The surface this antibody Fv covered on the cysteine-rich CPCC domain-containing protein from Listeria was a spread of loops, strand segments and a short helical stretch, mixing acidic and polar side chains with exposed hydrophobic ones.

Target sequence: MPKHRCACCNSLTIEVRGEFEICQVCYWEDEAYFVFDEAEIYSHYQNISTIEDLLNIRSSANNGLTLLEARQNFKQFGACELAMKKFVREPTADEL

Starting Fv: VH: QVQLQQSGPRLVRPSQTLSLTCAISGDSVDALFSKWSWIRQSPSRGLEWLGRTQHSTSWYNDYAVSVKSRITVNPDTSRNQFTLQLNSVTPEDTALYYCARPINGIKRNGYAFEYWGQGTLVTVSS VL: QSALTQPASVSGSPGQSITISCTGTSSDVVSINGVSWYQQHPDKAPKVLLYEVSKRPSGVSSRFSGSKSGNTASLTISGLQAEDQADYHCSSPAIGNVVVFGGGTKLTVL

The two are predicted to dock like this:
Amino acid sequence: MPKHRCACCNSLTIEVRGEFEICQVCYWEDEAYFVFDEAEIYSHYQNISTIEDLLNIRSSANNGLTLLEARQNFKQFGACELAMKKFVREPTADEL
Amino acid sequence: QVQLQQSGPRLVRPSQTLSLTCAISGDSVDALFSKWSWIRQSPSRGLEWLGRTQHSTSWYNDYAVSVKSRITVNPDTSRNQFTLQLNSVTPEDTALYYCARPINGIKRNGYAFEYWGQGTLVTVSS
Amino acid sequence: QSALTQPASVSGSPGQSITISCTGTSSDVVSINGVSWYQQHPDKAPKVLLYEVSKRPSGVSSRFSGSKSGNTASLTISGLQAEDQADYHCSSPAIGNVVVFGGGTKLTVL
């Protein structure tokens, strides 16, 4: 089956969308509403009308981080949060 | 050895606030990445997760949709405990209430409950 | 209706293996990879048996094992014993940063 891109680091590391898989590149835990396209998000969350609203939902699976914060962290130090840096790895060629 | 000891009233009148306390020993309520939940059980609805408070860089709460408008879960670092407040109760809130802590882990630790309080049966009736 | 469906009851004889299913509905975003299982005897708090489908906490018998296929997680109890008679619950993380429980399964050992 084709892999899905991690919402945080954009690597092709997610086997099944919305199954709370942990991306091995950045260590973001893939919660369902962070990785669905906008149409799927709308069907599950009546109060989320924009991608900016999605980016600011706090994730308890990711220690209360928003996706926006995690993306900024990944750009800065290569992990979704600093505490996860020791667990991450570089993406493989197939994951780019 | 982590232990959770519950306290609070067993009878609450309709429209009042249900308040329960869970005292923690063998762990700290403000330990980094800690998560602390309330779960209730009734014959009609089975086990029902109500909400949690968690500690990271700040305190963050999540609540079940069914109770979100009425529930508050608060840590109390000075007494090493956390509390449940459920406002505007009805007889449908009659249940056995548990506090719980998940298995320690970096991720997914908010989803599997290793330690449970002894349970408090709360009856809501006039 | 729970987002996780379990059979209401199962039964088995001592020494047999039994399996209890926990199926996520297509209308909910429930993570089968995050499924945990609990055993609950009468008048006791639930006791975690498995987490993340198949991981077993320290002190839990290897007679309890877990698996998944598609959107269904399964708890298997091998070498069934009288003390295994209890209620069994599954739970999983779900969309909105919440936790959901299945309706529970009563296991009778005959």

Every structure and outcome here was computed, so the rankings reflect predicted interfaces and not measured affinities. HC and LC mark the binder's heavy and light chains, each numbered sequentially rather than by an antibody scheme. Each variant was compared with the template, meaning the best design up to that point.

## Variant 1: HC H55L and Y111V

HC H55 in CDR-H2 had no consistent partner, while HC Y111 in CDR-H3 rested against target A61. The variant ranked about level with the template, which was kept. Neither new side chain held a contact, and HC S56 lost its hydrogen bond to the target N63 backbone. The tyrosine's contact apparently counted for little in this pose.

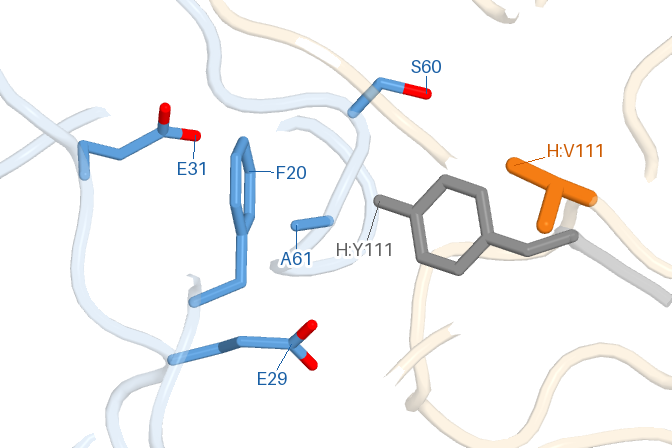
HC Y111V, with the old side chain gray, the new one orange, and target residues including F20, E29 and A61 blue. Dashes in these pictures mark polar contacts in a single prediction; the text follows the consensus of the predictions, so the two can differ.

## Variant 2: HC S56Y and R108A

HC S56 lay against target N63 and hydrogen-bonded to its backbone. HC R108 bonded to the target F20 backbone and, through its own backbone, to target E29. This pair gave a poorer predicted binder that could not be placed reliably. Crowding at HC 56 or loss of the arginine's side-chain bond could each have been responsible.

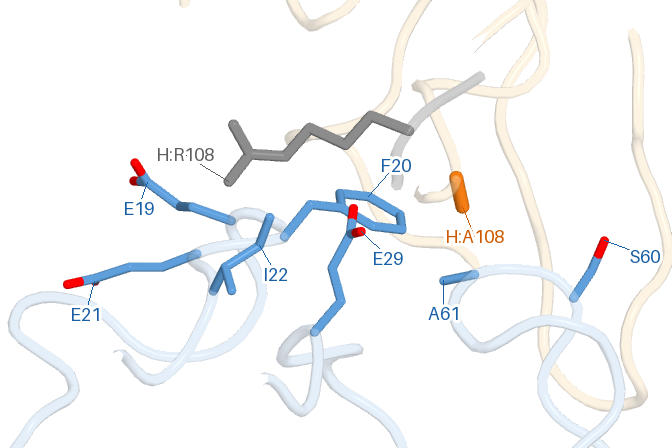
HC R108A with target E19, F20, E21, I22 and E29.

## Variant 3: HC R52K and R108A

Here the same arginine truncation, beside target F20 and E29, came with a change at HC R52, which hydrogen-bonded to target S60. The modelled interface deteriorated sharply, leaving no dependable pose. Lysine keeps arginine's charge but lacks its reach and spread of donors, which may have mattered, although neither mutation was tested alone.

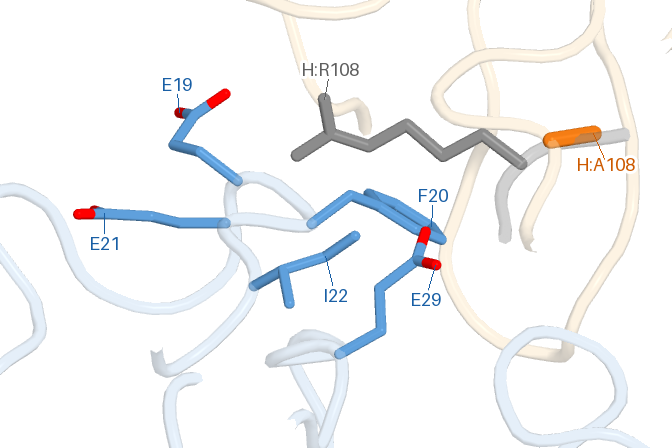
HC R108A beside target residues E19 to I22 and E29.

## Variant 4: HC Q54R and LC I32F

HC Q54 only grazed target S60, N63 and G64, and LC I32 used its backbone to bond to target E19. The result ranked far worse, and its placement was uncertain. Both replacements added bulk, and the arginine may have brought like charge near target R58, but there were no trustworthy contacts to settle the cause.

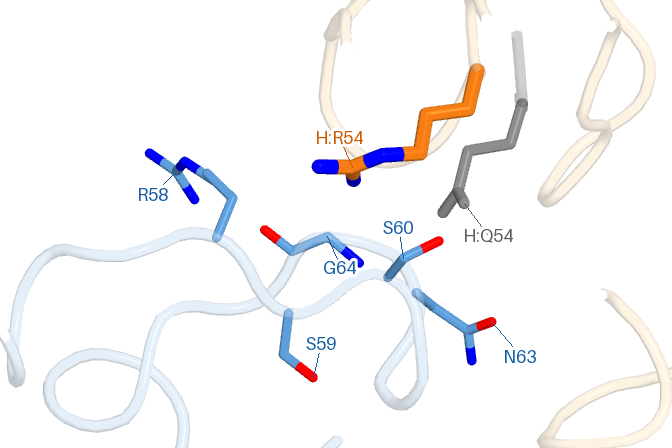
HC Q54R with target R58, S60, N63 and G64.

## Variant 5: HC Y60L and LC S27R

The HC Y60 ring leaned on target R58 and G64, whereas LC S27 had no regular contact. The ranking was essentially unchanged, so the template stayed. HC L60 settled against target S60, and LC R27 found no partner. Hydrogen bonds from HC R52 to target S60 and from the LC G96 backbone to target Y45 disappeared, suggesting that neither was essential.

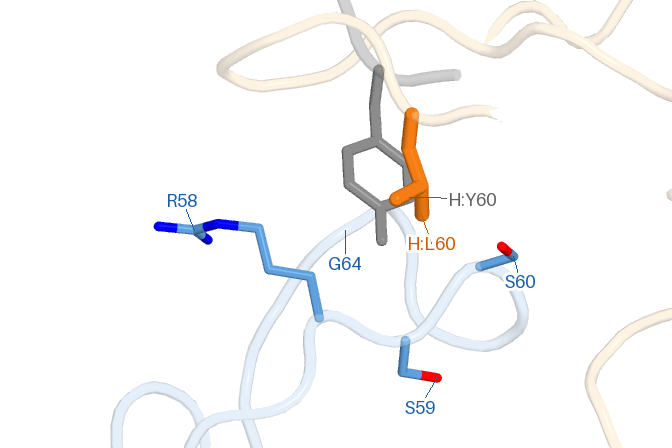
HC Y60L with target R58, S59, S60 and G64.

## Variant 6: HC S56W

Tryptophan replaced the small CDR-H2 serine that bonded to the target N63 backbone. On its own, this made a much poorer predicted binder with no reliable pose. Variant 1 had lost that bond at no evident cost, so bulk was the likelier problem, a reading that also fit the tyrosine in variant 2.

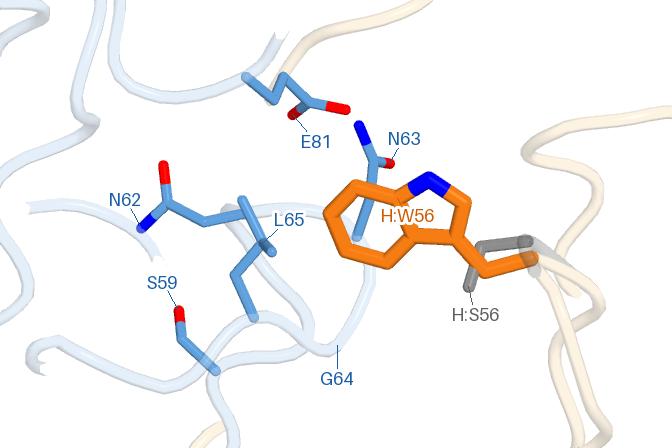
HC S56W laid onto the template's pose, near target N62, N63, G64 and E81.

## Variant 7: LC S31L

LC S31 in CDR-L1 touched target E19 and F20 and hydrogen-bonded to the E19 backbone. The modelled interface held about steady, and the mutation was not carried forward. Leucine kept only the contact with target F20, where nonpolar packing on the ring may have offset the missing bond.

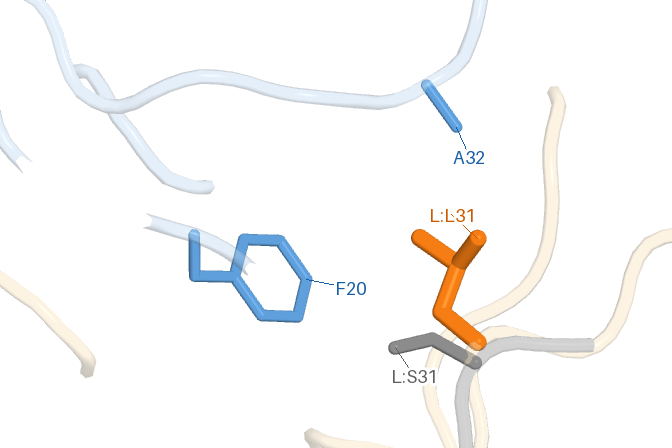
LC S31L near target F20 and A32, with the old binder laid onto the new pose.

## Variant 8: LC S31D

The same serine, next to target E19 and F20, became aspartate. This variant ranked far below the template and had no well-defined binding position. Since the position had accepted leucine, charge was a more plausible cause than size: a carboxylate would have sat near target E19, E21 and D30.

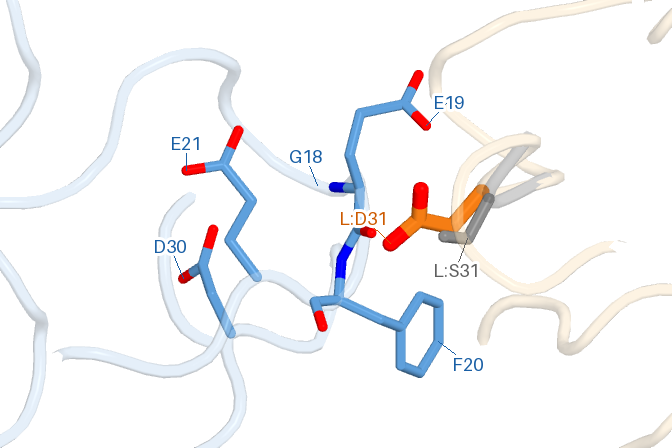
LC S31D laid onto the template's pose, with target E19, F20, E21 and D30.

## Variant 9: HC Y60Q and K107Y

HC Y60 covered target R58 and G64. HC K107 ran along target I22, Y27, E29 and M84, hydrogen-bonded to N62 and formed a salt bridge with E81. Replacing both produced a far poorer predicted binder, without a credible pose. Tyrosine could hardly have copied the lysine's flexible stem and charged tip, though losing the ring at HC 60 may also have contributed.

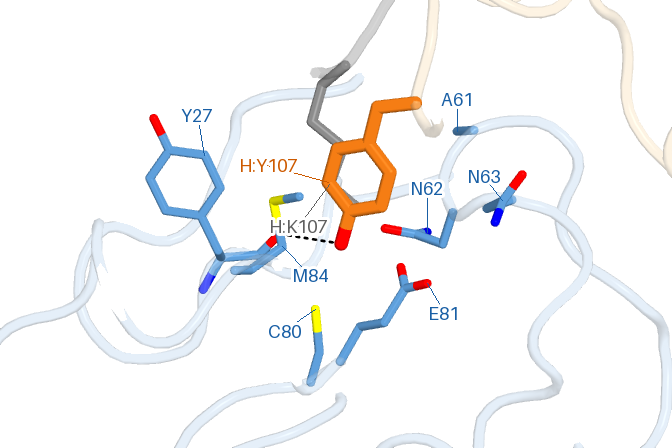
HC K107Y with target Y27, N62, E81 and M84.

## Variant 10: LC V29N

LC V29 nestled against target A32, F36 and H44. Asparagine made no appreciable difference to the ranking and was not adopted. It exchanged that packing for a hydrogen bond to target H44, seemingly an even trade.

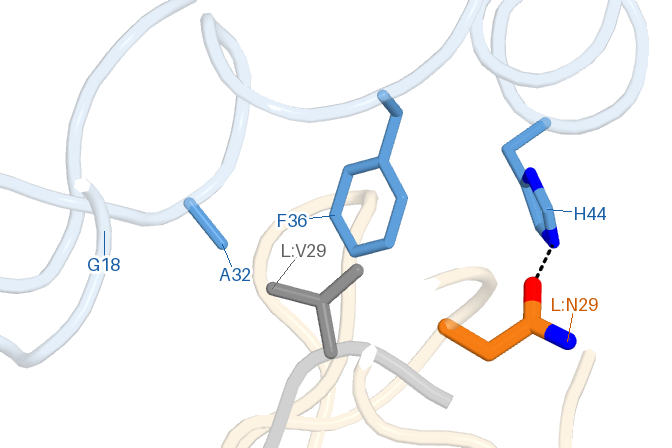
LC V29N with target A32, F36 and H44.

## Variant 11: HC I106V and LC N97D

HC I106 sat on target M84 and F87 in the helical stretch. LC N97 in CDR-L3 touched target S59 and S60 and bonded to the R58 backbone. The modelled interface improved, and this variant became the template.

Neither new residue kept a steady contact, but CDR-H2 changed its grip. HC R52 switched to the target S60 backbone, and HC Q54 bonded there too while meeting target N63. The bonds from HC S56 to target N63 and LC G96 to target Y45 were lost. The gain may have come from this resettling, and it could not be assigned to either mutation.

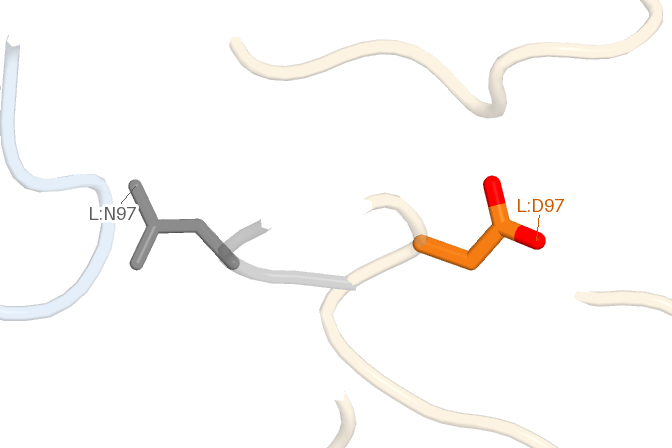
LC N97D, with the old binder laid onto the new pose and no target residue close enough to draw.

## Variant 12: HC Y60L and LC N33G

In the new template, HC Y60 contacted target R58, N63 and G64, while LC N33 lay against target E19 and bonded to it through both side chain and backbone. The combination ranked worse. The leucine merely brushed target N63 and G64, and the glycine kept only the backbone bond. HC F33 gained contact with target E81, but HC S56 lost its bond to that residue and HC Q54 let go of target S60 and N63. HC Y60L had been tolerated in variant 5, which cast suspicion on the glycine, though the template had since changed.

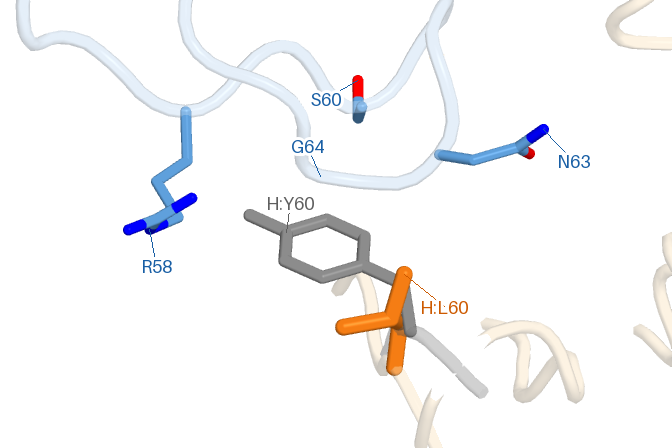
HC Y60L with target R58, S60, N63 and G64.

## Variant 13: LC G34L

LC G34 in CDR-L1 had no side chain and no lasting contact with the target. Leucine there gave a better predicted binder, which took over as the template. It reached target F20, probably covering an aromatic surface that glycine had left open. HC V106 also gained contact with target Y27 and M84, and HC K107 with Y27, while HC Y111 left target E29 and LC V29 left target H44.

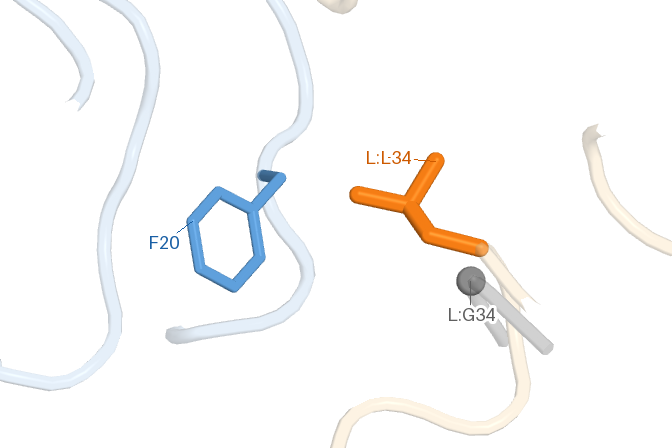
LC G34L with target F20.

## Variant 14: HC K107A

HC K107 now lay across target I22, Y27 and M84, with hydrogen bonds to N62 and the Y27 backbone. With alanine, the modelled interface deteriorated. The methyl group touched target M84 and F87 but could not supply those bonds. HC R108 also lost its bonds to target F20 and E29, and HC V106 left M84, suggesting that the lysine had anchored its CDR-H3 neighbours.

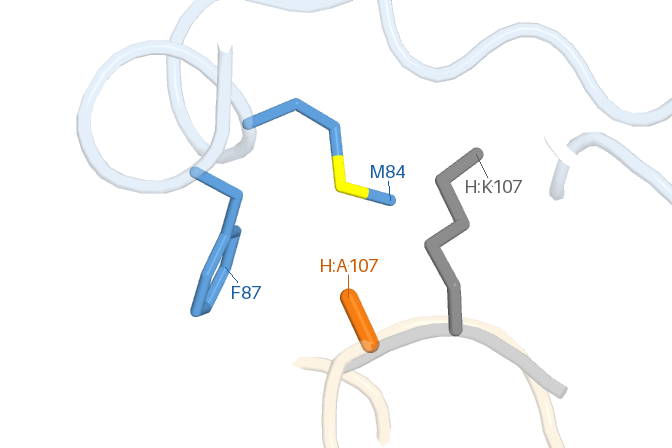
HC K107A near target M84 and F87, with the old binder laid onto the new pose.

## Variant 15: HC V106Y and LC G96E

HC V106 fitted against target Y27, M84 and F87, while LC G96 no longer had a stable partner. The outcome was a poorer predicted binder. Tyrosine retained target M84 and F87 but not Y27, and the glutamate engaged nothing consistently. HC F33 lost target F87, although HC K35 gained a bond to target N63. The larger ring may have disturbed the hydrophobic patch, or the added negative charge may have suited this acidic target badly.

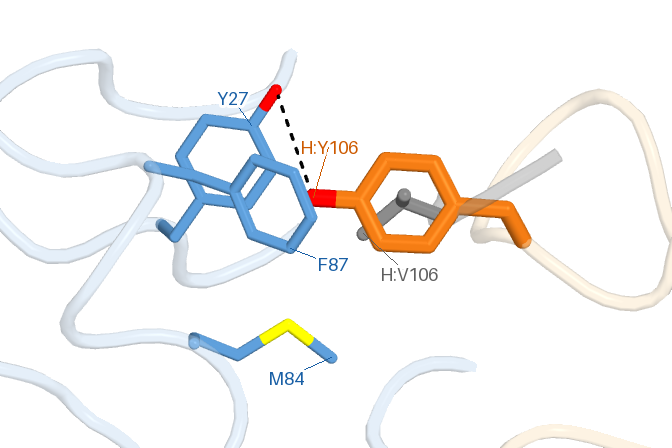
HC V106Y with target Y27, M84 and F87.

## Variant 16: HC K107E

This mutation reversed the charge of the lysine that engaged target I22, Y27, N62 and M84. It ranked worse than the template. Glutamate only skimmed target I22, and HC R108 again lost its bonds to target F20 and E29, while HC N109 picked up one to E29. Together with the alanine result, this pointed to a need for a long, positively charged hydrogen-bond donor.

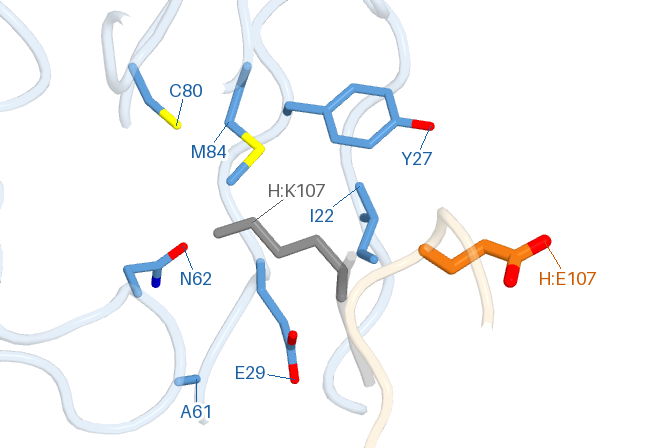
HC K107E with target I22, Y27, E29, N62 and M84.

## Variant 17: HC V106I and Y111F

HC V106, on target Y27, M84 and F87, reverted to isoleucine, and HC Y111, on target F20, lost its hydroxyl. These modest changes made the modelled interface deteriorate. Phenylalanine still met target F20, whereas isoleucine held no steady contact. That hinted at a better fit for valine, although a role for the hydroxyl could not be excluded.

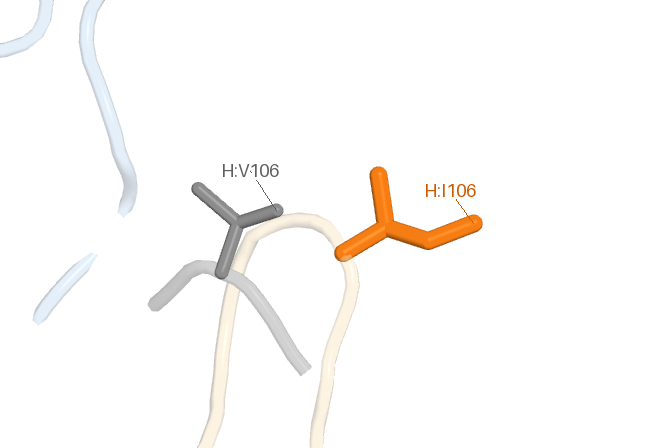
HC V106I, with the old binder laid onto the new pose and no target residue near enough to show.

## What the predictions favored

The best design was variant 13, carrying HC I106V, LC N97D and LC G34L. It ranked far better than the starting Fv, and its interface was predicted with moderate confidence.

Final Fv: VH: QVQLQQSGPRLVRPSQTLSLTCAISGDSVDALFSKWSWIRQSPSRGLEWLGRTQHSTSWYNDYAVSVKSRITVNPDTSRNQFTLQLNSVTPEDTALYYCARPINGVKRNGYAFEYWGQGTLVTVSS VL: QSALTQPASVSGSPGQSITISCTGTSSDVVSINLVSWYQQHPDKAPKVLLYEVSKRPSGVSSRFSGSKSGNTASLTISGLQAEDQADYHCSSPAIGDVVVFGGGTKLTVL

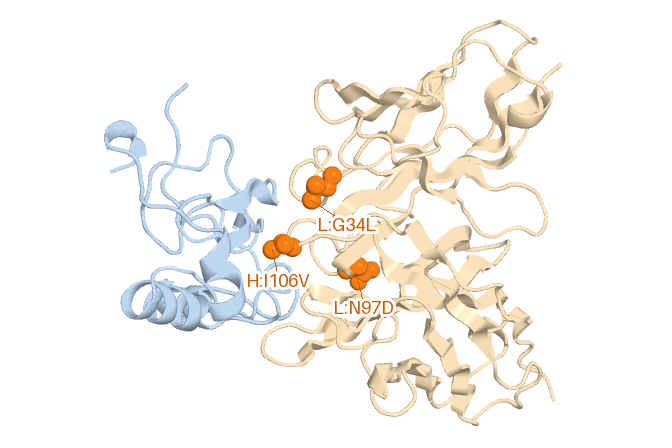
The final complex, with the target pale blue, the binder pale orange and the side chains that differ from the start as orange spheres.

The predictions favored covering two hydrophobic areas. Target F20 was surrounded by LC L34, S31 and P93 and HC Y111, with the leucine the only mutation to improve the ranking by itself. Target M84 and F87 took the aromatic HC F33 and the compact HC V106, which also reached target Y27. Between these areas, the models preferred lysine at HC 107, with HC R108 bonding to target F20 and E29 beside it. The target's polar loop from R58 to G64 was held by hydrogen-bonding side chains at HC 52 and 54 and a tyrosine at HC 60.

The clearest things to avoid, judging by single mutations, were a bulky ring at HC 56, a negative charge at LC 31, and truncation or charge reversal at HC 107. Paired mutations argued more tentatively for keeping HC R108 and LC N33, and against anything larger than valine at HC 106.